# Substitutions in a nanobody against a bacterial DNA breaking-rejoining protein

The target is a bacterial DNA breaking-rejoining protein: MTRLFLSLVAALLAANTVLADDIRTERVRFHKGASSATVEGRIRGYESVDYLLGAREGQLMNVSMATDNRSNYFNVIAPGKTNEAMFIGSISGNQFEGTLPASGDYKIRVYLMRNAARRDEAAKYRLEMIVN

The starting nanobody, numbered sequentially along its chain: QVQLQESGGGSVQAGGSLRLSCVASGSFTTLLDVDWYRQAPGKQRELVAGITIHRDTNYGDFVKGRFTISRDNAKNTVYLQMDSLKPEDTAVYYCAAEVVLPNGEMADYWGHGTQVTVSS

Predicted starting complex, target first:
């Protein structure tokens, strides 16, 4: 009886969490001395991307997005929340400014509005994130 | 707990009209986008019409100007006006909606459907 079988089970569980195909996660890193970053991406249908951005309570965050699809938005999700948003782009538009309520990893979730996702629409976007 | 309730279905002769309603009720803060779908026996579910929170609309190709989607946000209601109905429009019509829950999560719901029957 070898410990390799137990390691295989643990690896399958980790692989299942990594292979959640509807959400991709990317860590945002600022260049040395910078307070901003820009990323470009594309999504289709029900795909979404979580951009992880480390920040501290009391900092001012700005997030803006340019996109080729008017149904493409982002939400801001505070540390410790899975899906509960503090900012919903499909209501408020593609510009967020706010003083941060907690320290930790913020998720900037880029997505298509559900009706556009059902139609299998696609979007190309450019996301700018600033933390002061 | 959010519910979508369709109403306004029924039987009409070809060339007739029906107005469907989709009412959203329960615990939510915002009704985002709403679509109408239809499904006939043995066929795939297909998009009929959609309307965004910003009132942008789109229609399935088969609609050809015969249907109009609209919304009344004060009543959390979306309407589908169906004119010049054809036997081919016979199907169960479903509304589907995305809402914002009181905790800030977004959630997706489907209604139970309403039957539309168009006779020759």
């Amino acid at each position: 009886m070898t410990r390799l079988f137990l390691s295989l089970v643990a690896a399958l569980l980790a692989a299942n969490t990594v292979l959640a195909d509807d959400i991709r996660t990317e860590r945002v890193r600022f260049h040395k001395g910078a307070s901003s970053a820009t990323v470009e991406g594309r999504i289709r249908g029900y795909e979404s991307v979580d951009y992880l951005l480390g920040a501290r309570e009391g900092q001012l965050m700005n997030v803006s997005m340019a996109t080729d699809n008017r149904s493409n938005y982002f939400n801001v999700i505070a540390p410790g929340k899975t899906n509960e948003a503090m900012f919903i782009g499909s209501i408020s538009g593609n510009q967020f400014e706010g003083t941060l309520p907690a320290s930790g990893d913020y998720k900037i979730r880029v997505y298509l509005m559900r009706n556009a996702a059902r139609r299998d629409e696609a979007a190309k976007y450019r996301l700018e994130m600033i933390v002061n | 707990q959010v519910q979508l309730q369709e109403s306004g279905g029924g039987s009409v002769q070809a060339g007739g009209s029906l107005r469907l309603s989709c009412v959203a009720s329960g615990s939510f803060t915002t009704l985002l986008d709403v679509d109408w779908y239809r499904q006939a026996p043995g066929k795939q579910r297909e998009l009929v019409a959609g309307i965004t929170i910003h009132r942008d609309t789109n229609y399935g190709d088969f609609v050809k100007g015969r249907f109009t989607i609209s919304r009344d946000n004060a009543k959390n209601t979306v309407y589908l006006q169906m004119d010049s109905l054809k036997p081919e429009d016979t199907a169960v019509y479903y509304c589907a909606a995305e809402v914002v829950l009181p905790n800030g999560e977004m959630a997706d719901y489907w209604g139970h459907g309403t039957q539309v029957t168009v006779s020759s």

All structures and effects described here come from computation, and none is measured in an experiment.

## T52N

Thr52, in the binder's CDR2, rests against the target's Met113. What happens when asparagine replaces it?

Result: The modelled interaction gets stronger, and T52N is kept. Asn52 still touches Met113, while the binder's His54 gains a hydrogen bond to target Tyr73 and its Asp56 settles against target Arg70. The benefit may come through these neighbours.

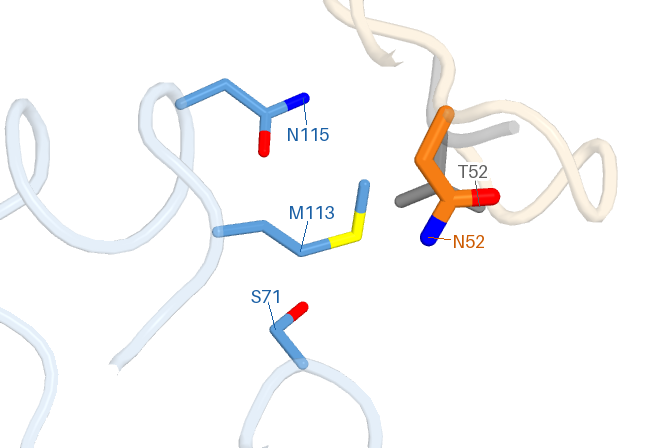
T52N near target Ser71, Met113 and Asn115, with the old side chain in gray overlaid on the new pose, the new one in orange and target residues in blue. Each close-up shows one of several predicted models, with close polar atoms joined by dashes; the text follows the consensus of the predictions, so the two can differ.

## D33Y

Asp33 in CDR1 hydrogen-bonds to the target backbone at Arg114 and Asn115. How does tyrosine fare here?

Result: It is predicted to be harmful, so aspartate stays. Tyr33 lies against target residues 113 to 115 and bonds to Arg118, but loses the Arg114 backbone bond. A compact carboxylate probably suits this stretch of backbone better than a ring.

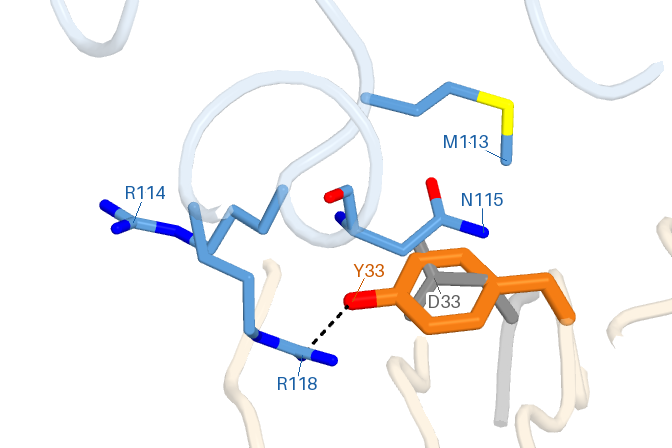
D33Y beside target Met113, Arg114, Asn115 and Arg118.

## D33P

What if the same aspartate, with its bonds to the target backbone, becomes proline?

Result: This mutant is less likely to bind, by the model, and is set aside. Pro33 touches target Met113 and Asn115, but its side chain cannot form hydrogen bonds, which likely explains the loss.

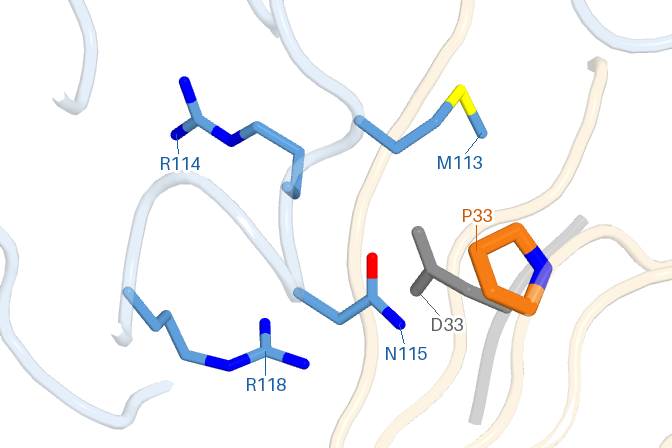
D33P beside target Met113, Arg114, Asn115 and Arg118.

## N103I

Asn103 in CDR3 only grazes the target's Glu84. What does a hydrophobic isoleucine do there?

Result: The modelled interaction is about the same, and Asn103 stays. Isoleucine also just brushes Glu84, suggesting that little depends on this side chain.

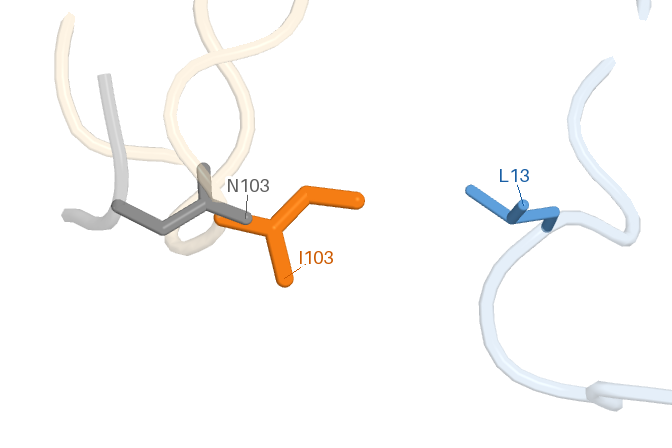
N103I with target Leu13.

## G104N and M106Q

In CDR3, Gly104 makes a backbone-to-backbone hydrogen bond with target Ala85, and Met106 leans on target Tyr111. What comes of placing amides at both positions?

Result: The pair is predicted to be helpful, and both join the best design so far. Asn104 keeps the backbone bond, adds another to the Ala85 backbone and touches target Ile88. Gln106 trades Tyr111 for a hydrogen bond to target Asn75. The added bonds plausibly help, but this mutant cannot divide the credit.

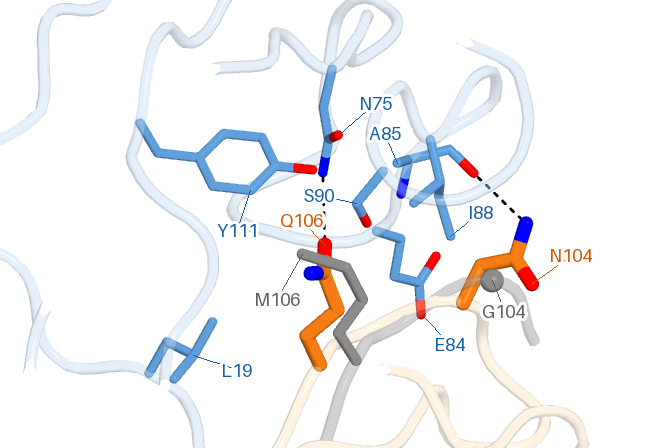
G104N and M106Q among target Asn75, Ala85, Ile88 and Tyr111.

## Q106R and Y109Q

The binder's Gln106 now bonds to target Asn75, and its Tyr109 touches target Ala15. What follows when they become arginine and glutamine?

Result: Together they are predicted to be harmless, but bring no gain and are not kept. The pose shifts, and Gln109 has no steady partner. Arg106 meets target Tyr111 and bonds to the Leu112 backbone, though repulsion from nearby target Arg114 may offset this.

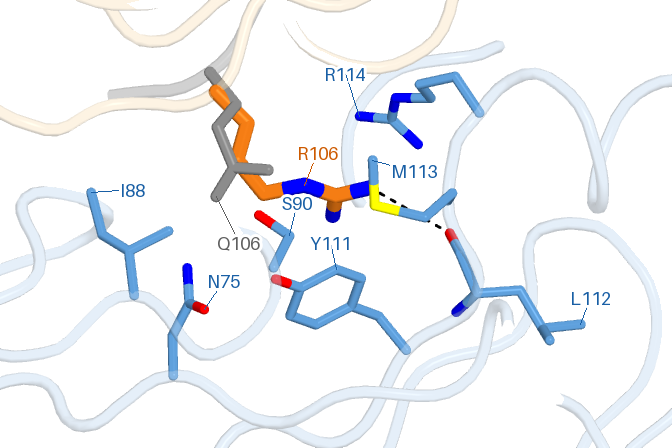
Q106R near target Asn75, Tyr111, Leu112 and Arg114.

## N104G

The binder's Asn104 holds target Ala85 by two hydrogen bonds and touches Ile88. What if it returns to glycine while Gln106 remains?

Result: The modelled interaction gets much weaker, so Asn104 stays. Gly104 only skims target Glu84, Ala85 and Ile88, and the binder's Asp33 and His54 each lose a hydrogen bond. Asparagine therefore matters in this background, perhaps by fastening a loop that glycine leaves flexible.

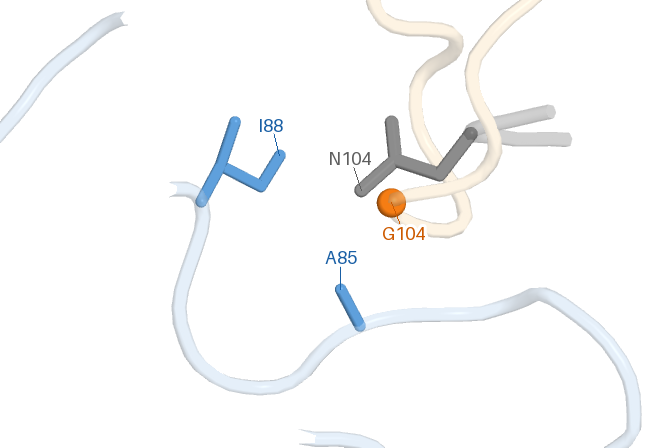
N104G beside target Ala85 and Ile88.

## D108V

Asp108 in CDR3 forms salt bridges with the target's Arg114 and Arg118. How does an uncharged valine compare?

Result: By the model, this mutant is more likely to bind, and it becomes the best design so far. Val108 rests against Arg114 in a shifted pose. The binder's Asp35 gains a salt bridge to Arg114 and gives up one to target Arg119. Valine may suit the arginine's hydrocarbon stem while freeing its charged tip for Asp35.

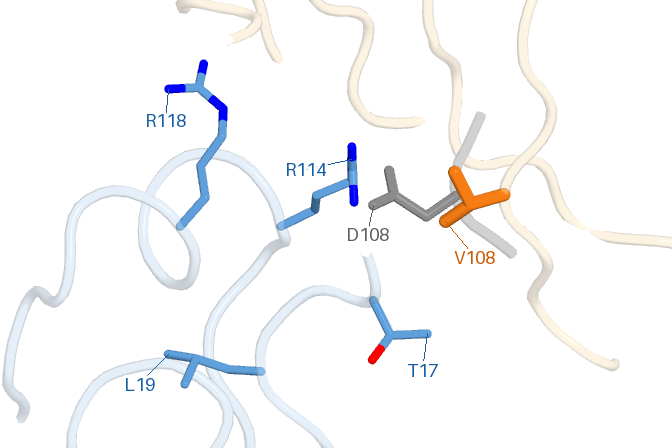
D108V near target Arg114 and Arg118.

## D33W and E98T

The binder's Asp33 now touches target residues 113 to 115 and retains its backbone bonds, while Glu98 in CDR3 scarcely reaches target Arg114. What do tryptophan and threonine do in their places?

Result: The mutant is far less likely to bind, by the model, and is dropped. It cannot be placed reliably on the target, so there are no new contacts to interpret. Losing Asp33 is a plausible cause, given the earlier substitutions there, but E98T may contribute.

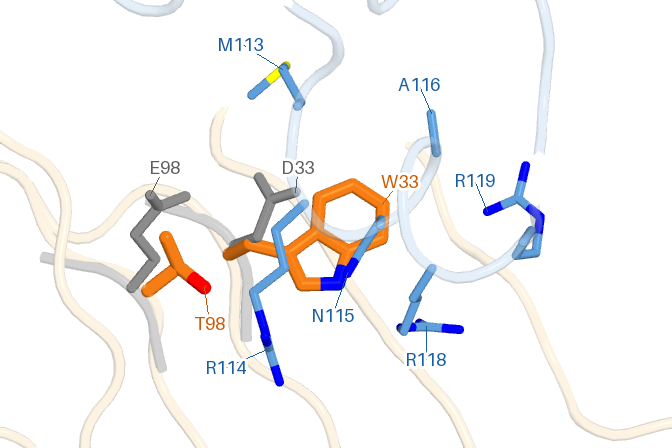
D33W and E98T overlaid on the earlier pose, near target Met113, Arg114, Asn115 and Arg118.

## N103L and Q106L

In CDR3, Asn103 now rests on target Glu84, and Gln106 bonds to target Asn75. What if both become leucine?

Result: The modelled interaction weakens, and neither is kept. Leu103 hardly meets Glu84, and Leu106 exchanges the Asn75 bond for a backbone pairing with target Asn83. As the pose shifts, the binder's Asp33 loses both bonds to the target backbone, which may be the main cost.

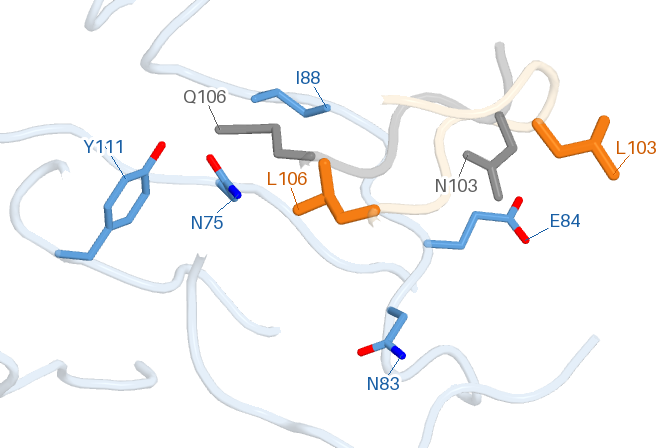
N103L and Q106L near target Asn75, Asn83 and Glu84.

## D56V and A96S

Asp56 in CDR2 forms a salt bridge with target Arg70, and Ala96 in CDR3 lightly brushes target Arg114. How do valine and serine fare?

Result: The combination is predicted to be harmful and is left behind. Val56 touches Arg70 without pairing with its charge, while Ser96 hydrogen-bonds to Arg114. The lost salt bridge probably outweighs the new bond, although neither substitution is tested alone.

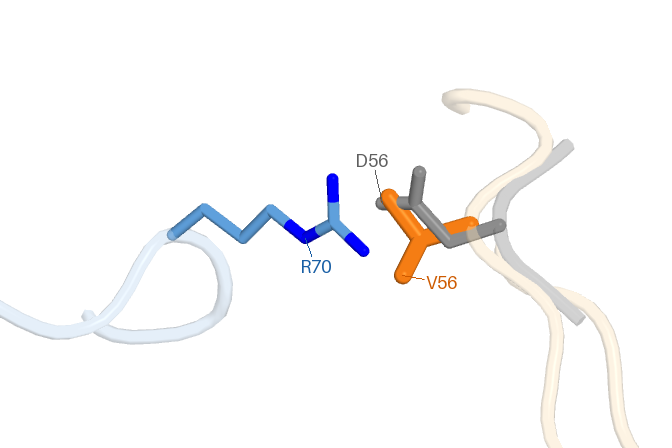
D56V beside target Arg70.

## N58Q

Asn58 in CDR2 bonds to target Arg118 and lies against Arg119. What does lengthening it by one carbon do?

Result: Binding becomes less likely, by the model, so Asn58 remains. Gln58 keeps both contacts and adds target Asn115, but the binder's Asp33 loses its two bonds to the target backbone. The longer amide seems to gain locally at that anchor's expense.

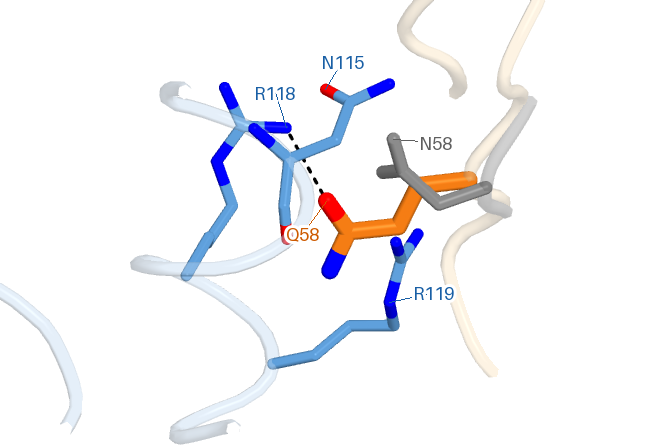
N58Q near target Asn115, Arg118 and Arg119, with the old binder overlaid on the new pose.

## V100I

Val100 in CDR3 sits against the target's Ile88. What is the effect of a slightly larger isoleucine?

Result: The modelled interaction gets weaker, and valine stays. Ile100 reaches both Ile88 and Ile91 on the target, and the binder's Asn52 gains a backbone bond to target Asn115. These contacts do not explain the decline.

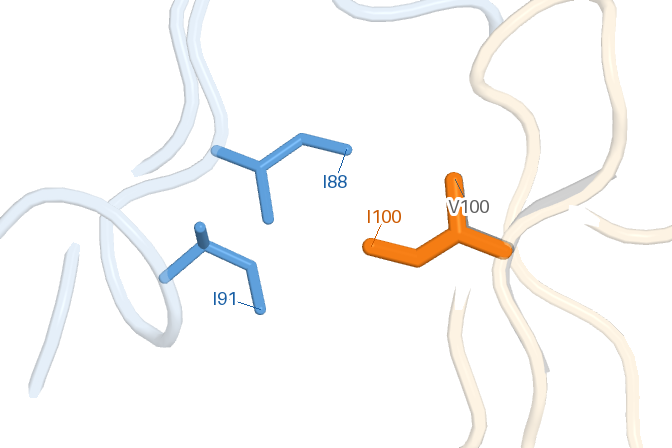
V100I beside target Ile88 and Ile91, with the old binder overlaid on the new pose.

## N104Y

The binder's Asn104 bonds to target Ala85 through both backbone and side chain. How does tyrosine compare?

Result: The substitution is predicted to be harmful and is discarded. Tyr104 retains only the backbone pairing. As with glycine, the missing amide bond to Ala85 is a likely reason.

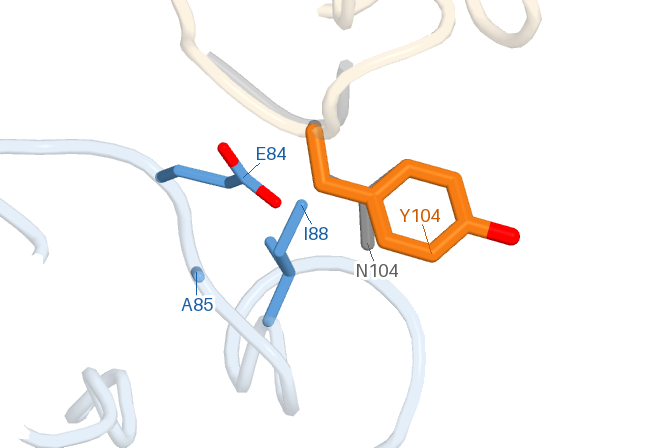
N104Y near target Glu84, Ala85 and Ile88.

## N103S

The binder's Asn103 lies against target Glu84. What happens with a smaller serine?

Result: The modelled interaction is essentially unchanged, and the substitution is not adopted. Ser103 touches Glu84 too, again suggesting a tolerant position.

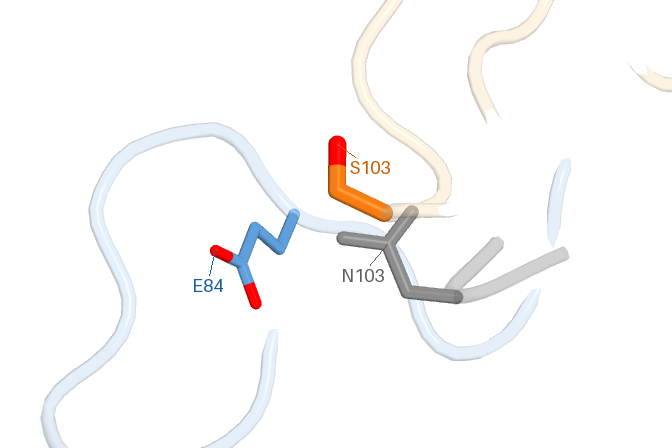
N103S beside target Glu84.

## The design with T52N, G104N, M106Q and D108V

The best design overall carries these four substitutions. By the model, it is far more likely to bind than the starting nanobody, and its interface is predicted with confidence.

Its sequence: QVQLQESGGGSVQAGGSLRLSCVASGSFTTLLDVDWYRQAPGKQRELVAGINIHRDTNYGDFVKGRFTISRDNAKNTVYLQMDSLKPEDTAVYYCAAEVVLPNNEQAVYWGHGTQVTVSS

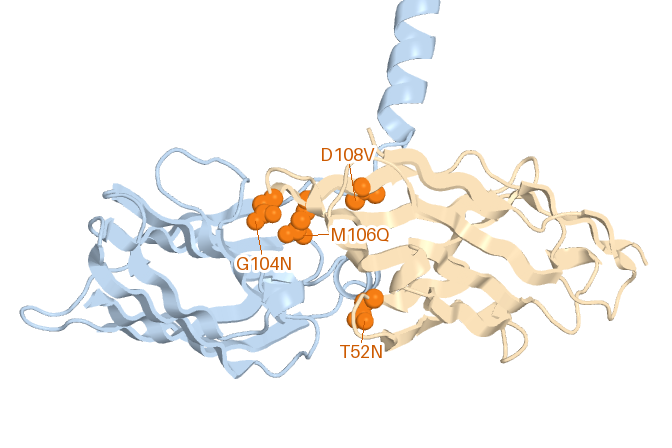
The final complex, with the target in pale blue, the binder in pale orange and the substituted side chains as orange spheres.

What does this target want from a binder? The predictions favor short acidic side chains facing its arginine-rich surface: binder Asp33 at the backbone of target Arg114 and Asn115, Asp35 paired with target Arg114 and Arg118, and probably Asp56 at target Arg70. At binder position 108, however, they prefer valine to another acid.

They also favor amides in the binder: asparagine at 52 and 58, and especially at 104, where it grips the target's Ala85 backbone. Binder Gln106 reaches target Asn75, though its separate worth is unknown. The target's hydrophobic Ile88 and Ile91 are covered by the binder's Val100, Thr30 and Leu32, the last two never varied, while binder position 103 tolerates isoleucine or serine.

The predictions argue against rings at binder position 33, glycine or tyrosine at 104, and lengthening 58 or 100, even where doing so adds contacts.